A glutamate near the target's N-terminus sits where the two chains of this antibody Fv meet, within reach of loops from both. The target is a hemerythrin-like domain-containing protein from Pseudomonadota. Every structure described here is modeled, and every effect on binding is a prediction drawn from those models, not a measurement.

Target sequence: MAYFTWSEELRVGNSFIDSDHQKLISLVNRLHDAMAQGHGKDILGKIFDELIRYTREHFTREEEHMQKIRYADFAAHKQEHDKLIKDVVDLQSKFNAGNGMLSVQVSGFLRNWLVNHIMKTDTKLASALQAA

Starting Fv: VH: QVQLTESGPGLVAPSQSLSITCTVSGFSLTDNKMHWVRQPPGKGLEWLVVIYPDDSAKYNSALKSRLSISKDNSKSQVFLKMNSLQTDDTAMYYCARLLIEDYWGQGTTLTVSS VL: DIELTQSPATLSVTPGDSVSLSCRASQSVEIYLHWYQQKSHESPRLLIKYADTLESGIPSRFSGSGSGTDFTLSINSVETEDFGMYFCQQAASSPKTFGGGTKLEIK

Binder residues carry H: for the heavy chain or L: for the light chain, and target residues have no prefix. Numbering is sequential along each chain. The glutamate is Glu9, and the site joins the N-terminal stretch around it to a helical surface that includes Arg111, Met119 and Ser127. Each mutant is built on and compared with the template, meaning the best design so far.

H:K33H on the target: probable improvement. In CDR-H1, the lysine hydrogen-bonds to the backbone of Glu9. The histidine bonds to the backbone of Arg11 instead and rests against Glu9 and Met119, so a compact ring seems to suit this gap between the two parts of the site. H:Asp31 also gains contact with Thr123, while H:Tyr52 loses its bond to the Glu8 backbone. This mutant becomes the template.

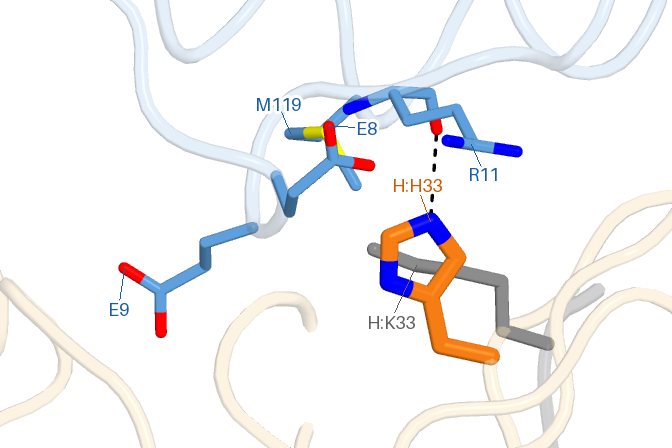
H:K33H near Glu8, Glu9, Arg11 and Met119, with the old side chain in gray, the new one in orange and target residues in blue. In every panel, a dashed line is a polar contact in that particular model; the text counts only contacts that most of the models share.

If L:Y50F is applied to the binder, binding is predicted to stay flat. The CDR-L2 tyrosine lies against Glu9 and Val115, and phenylalanine keeps only the Val115 contact. The hydroxyl appears dispensable in this template, perhaps because the ring still covers the hydrophobic valine. The tyrosine stays.

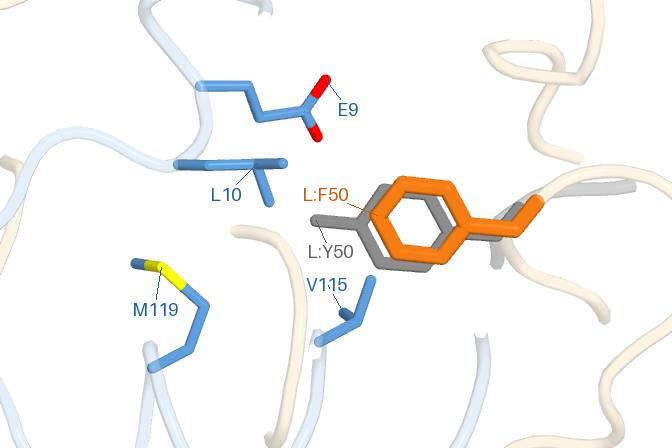
L:Y50F with Glu9, Leu10, Val115 and Met119.

Computed for L:I31V: much tighter binding to the target. The CDR-L1 isoleucine touches Phe4 and Arg111, whereas valine, one methyl group smaller, touches Tyr3 and Phe4. Its neighbor L:Glu30 trades Phe4 for Ala2 and Tyr3, and L:Thr53 reaches Asn112. A plausible reading is that the smaller side chain lets the loop settle along the target's N-terminus while keeping a hydrophobic contact. The valine joins the template.

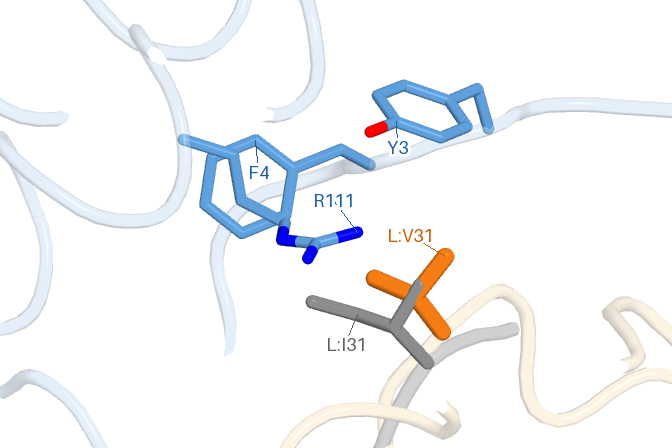
L:I31V with Tyr3, Phe4 and Arg111.

The predicted affinity of the L:Y32P mutant, set against the template, comes out behind. This CDR-L1 tyrosine spans Phe4, Thr5 and Ser7 and hydrogen-bonds to the backbone at Thr5 and Ser7. Proline retains only a contact with Thr5; it cannot donate a hydrogen bond and may also strain the loop. Elsewhere H:Ser56 gains a bond to Arg11, but the contacts of H:Thr30 with Ser127, H:Tyr52 with Glu8 and L:Glu30 with Tyr3 are lost.

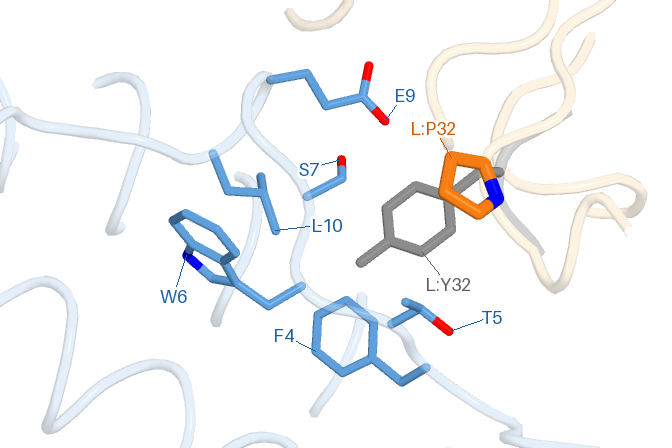
L:Y32P with Phe4, Thr5, Trp6, Ser7, Glu9 and Leu10.

L:K49Y on the target: probably a wash. The lysine, a framework residue just before CDR-L2, only grazes Asn116, and tyrosine forms a hydrogen bond with it. An added polar bond at the rim may be worth little because water could satisfy the same groups. The template keeps its lysine.

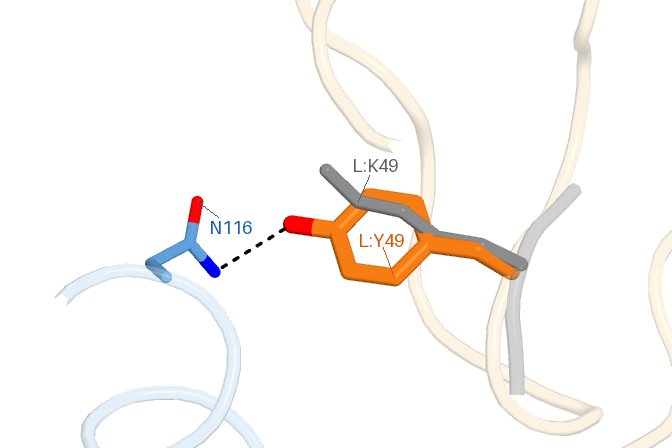
L:K49Y beside Asn116.

With L:Y50W applied to the binder, binding is expected to drop sharply. In the current template, the tyrosine hydrogen-bonds to Glu9 and leans on Arg111 and Val115. Tryptophan keeps only Val115. H:Tyr52 also loses Glu8 and L:Glu30 loses Tyr3, though H:Ser56 bonds to Arg11. Since phenylalanine was tolerated earlier without a hydroxyl, the likelier problem is the bulk of the indole, which may shift the whole Fv.

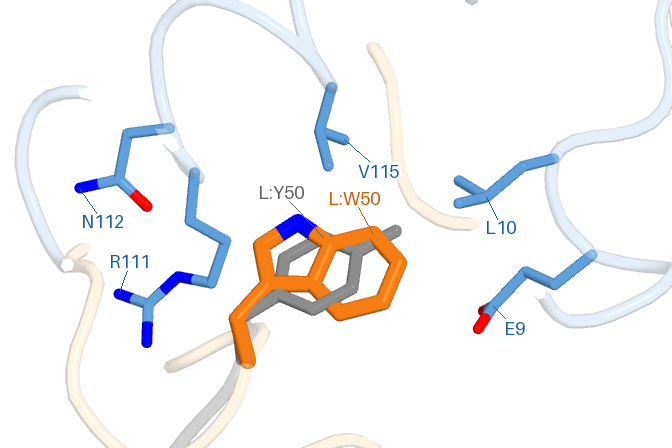
L:Y50W with Glu9, Leu10, Arg111, Asn112 and Val115.

Computed for L:S28E: weaker binding to the target. The CDR-L1 serine sits against Met1, while glutamate loses that contact and just brushes Ala2. The longer, charged side chain finds no salt bridge here, and it may be unwelcome so close to the acidic L:Glu30. Serine is retained.

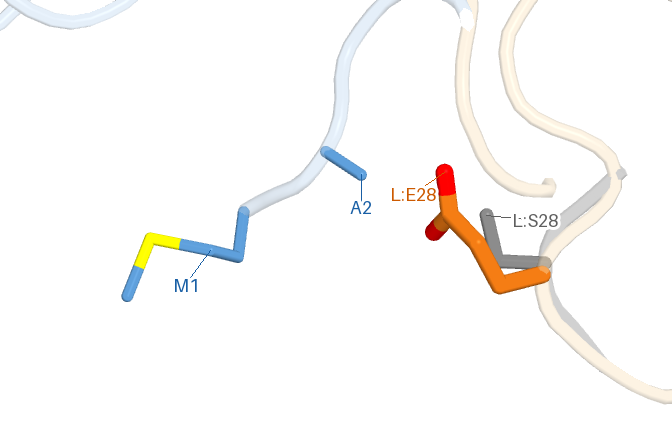
L:S28E beside Met1 and Ala2.

In predicted affinity, the H:D31H mutant comes out even with the template. Aspartate and histidine at this CDR-H1 position both touch Thr123 and Lys124, and both hydrogen-bond to Thr123 through their own backbone. That bond needs no particular side chain, and the negative charge seems to add little despite the nearby lysine. The template is unchanged.

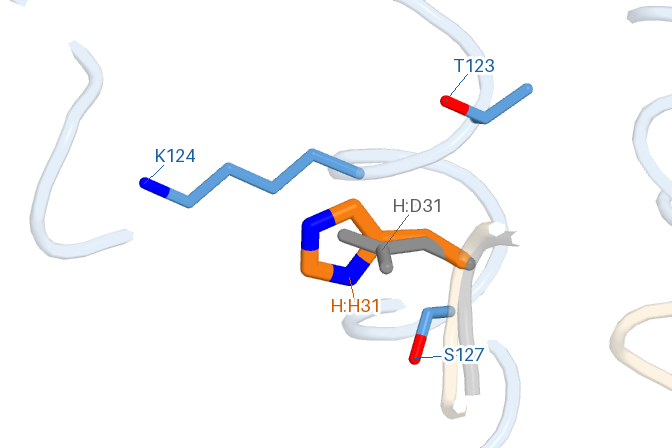
H:D31H with Thr123, Lys124 and Ser127.

H:S56G on the target: probable improvement. The CDR-H2 serine makes only glancing contact with Arg11 in this template, and so does glycine. Nearby H:Asp54 gains contact with Gly13, while L:Thr53 loses Asn112. The contacts at position 56 do not explain the gain, although glycine's backbone freedom might let the loop sit more comfortably. The substitution is carried forward.

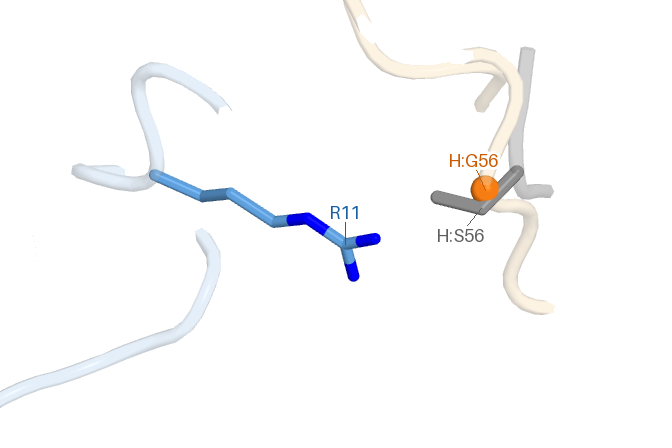
H:S56G beside Arg11.

If H:D54L is applied to the binder, modeled binding goes down. The CDR-H2 aspartate forms a salt bridge with Arg11 and touches Gly13. Leucine keeps Gly13 and spreads onto Ala126, Ser127 and Gln130, but cannot pair with the arginine. H:His33 stops resting on Arg11, H:Tyr52 loses Glu8, and H:Thr30 bonds to Ser127 through its backbone instead of its side chain. The charge pair appears to matter more than broader contact with this largely polar patch, and the aspartate stays.

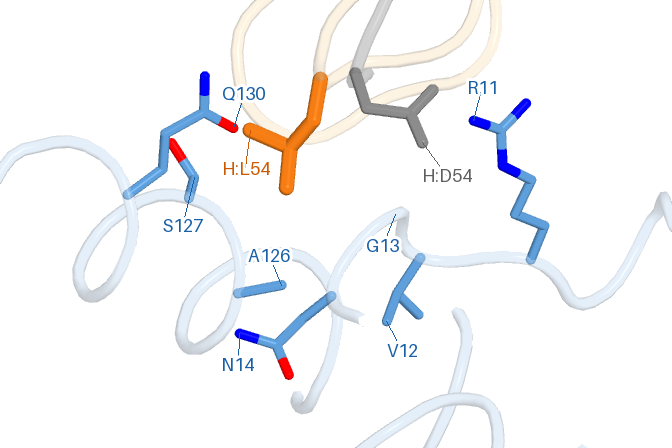
H:D54L with Arg11, Gly13, Ala126, Ser127 and Gln130.

Computed for H:L99R: weaker binding to the target. The CDR-H3 leucine lies against Glu9. Arginine might seem a natural partner for that glutamate, but in the model it contacts Met119 instead. H:Glu101 picks up a salt bridge with Lys120, which evidently does not compensate. The position probably suits a compact nonpolar side chain better than a long, charged one.

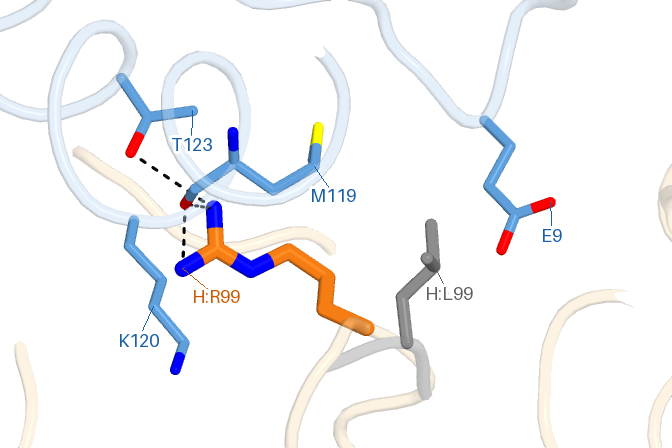
H:L99R with Glu9, Met119, Lys120 and Thr123.

Set against the template, the predicted affinity of the L:A92K mutant comes out ahead. The CDR-L3 alanine scarcely reaches Ser7. Lysine hydrogen-bonds to Thr5 and to the backbone of Trp6, and its own backbone bonds to Ser7. No salt bridge appears, so the benefit likely comes from reach and hydrogen bonding along the N-terminal stretch. This mutant is the new template.

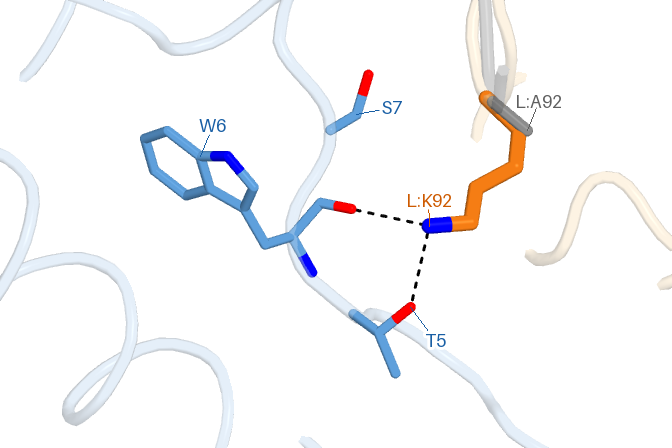
L:A92K with Thr5, Trp6 and Ser7.

L:Y32W on the target: probable impairment. The tyrosine now covers Phe4, Thr5, Ser7 and Leu10 and bonds to the Thr5 backbone. Tryptophan preserves that bond but trades close contact with Thr5 for contact with Glu9. Around it, L:Val31 loses Arg111, and L:Tyr50 gains Phe4 but loses its bond to Glu9. The larger ring seems to displace its neighbors. Taken with the proline result, this suggests that tyrosine is about the right size and shape here.

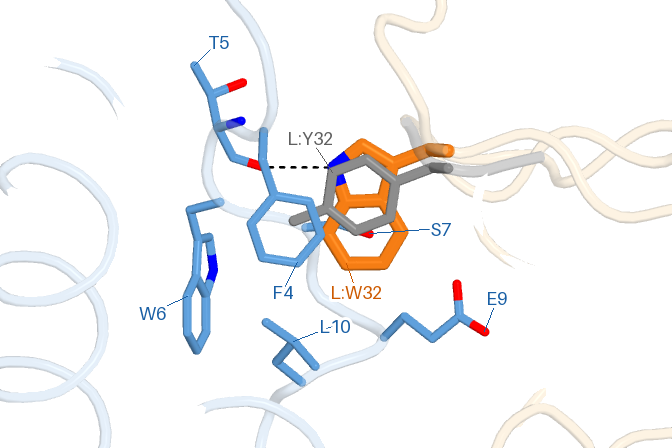
L:Y32W with Phe4, Thr5, Trp6, Ser7, Glu9 and Leu10.

If H:D31Y is applied to the binder, binding is expected to hold level. Tyrosine keeps the aspartate's backbone bond to Thr123 and its contacts with Thr123 and Lys124, and extends to Ser127. As with histidine, the change of side chain makes little difference, which fits an edge position held mainly by its backbone. The aspartate remains.

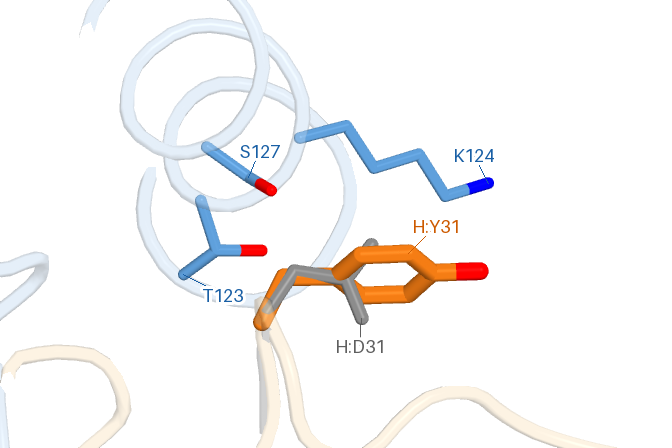
H:D31Y with Thr123, Lys124 and Ser127.

Computed for L:H34G: weaker binding to the target. The histidine at the end of CDR-L1 hydrogen-bonds to Glu9, while glycine has no consistent target contact. L:Lys96 forms a salt bridge with Glu9, but L:Tyr50 loses its bond to that glutamate and L:Val31 loses a backbone-to-backbone bond with Tyr3. Removing the ring probably leaves a gap and loosens the surrounding contacts.

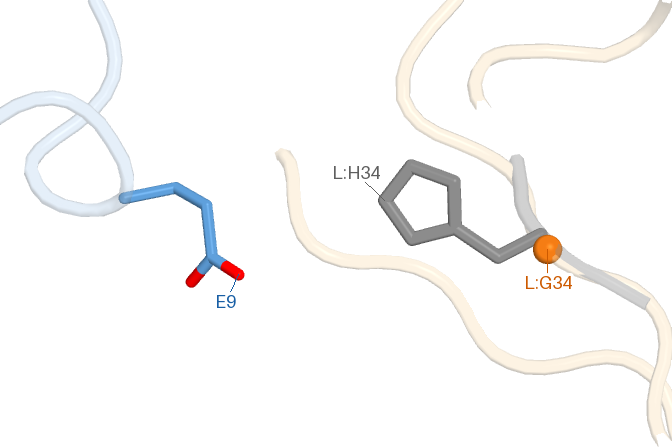
L:H34G beside Glu9.

The modeled affinity of the L:H34K mutant falls behind that of the template. Lysine replaces the histidine's hydrogen bond to Glu9 with a salt bridge. L:Ala91 loses its contact with Glu9, and H:Leu99 gains one with Met119. This mutant and the glycine mutant both give Glu9 a lysine partner without benefit, so the histidine's fit likely matters more than charge pairing, which can be costly in an enclosed space. The histidine stays.

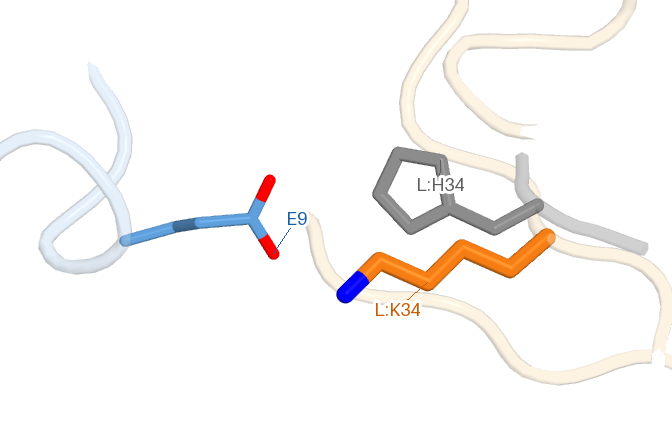
L:H34K beside Glu9.

The best design overall combines H:K33H, H:S56G, L:I31V and L:A92K. It is predicted to bind far better than the starting Fv, and its interface is modeled with confidence.

Final Fv: VH: QVQLTESGPGLVAPSQSLSITCTVSGFSLTDNHMHWVRQPPGKGLEWLVVIYPDDGAKYNSALKSRLSISKDNSKSQVFLKMNSLQTDDTAMYYCARLLIEDYWGQGTTLTVSS VL: DIELTQSPATLSVTPGDSVSLSCRASQSVEVYLHWYQQKSHESPRLLIKYADTLESGIPSRFSGSGSGTDFTLSINSVETEDFGMYFCQQAKSSPKTFGGGTKLEIK

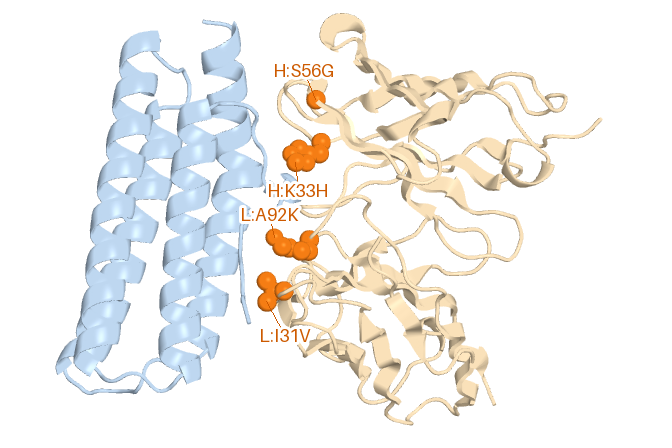
The final complex, with the target in pale blue, the binder in pale orange and side chains that differ from the start as orange spheres.

The predictions favor a binder that surrounds Glu9 with well-fitted, uncharged side chains: histidine at L:34 for a hydrogen bond, leucine at H:99 for nonpolar contact, and histidine at H:33 to link Glu9, Arg11 and Met119. L:50 takes a single aromatic ring over Val115, either tyrosine or, in an early template, phenylalanine. Along the target's N-terminus, the models prefer a small serine at L:28, valine at L:31 against Tyr3 and Phe4, tyrosine at L:32, and a long hydrogen-bond donor such as lysine at L:92. Arg11 calls for the acidic H:Asp54, with glycine favored nearby at H:56. L:Glu30 on Thr5, L:Asp52 on Arg111 and H:Ile100 on Met119 and Lys120 also support the modeled interface, though none was varied.

H:31 and L:49 tolerate the substitutions tried but show no predicted gain. The models argue against tryptophan at L:32 and especially L:50, proline at L:32, glycine at L:34, glutamate at L:28 and leucine in place of H:Asp54. They also argue against placing a long basic side chain at L:34 or H:99 merely because Glu9 is close.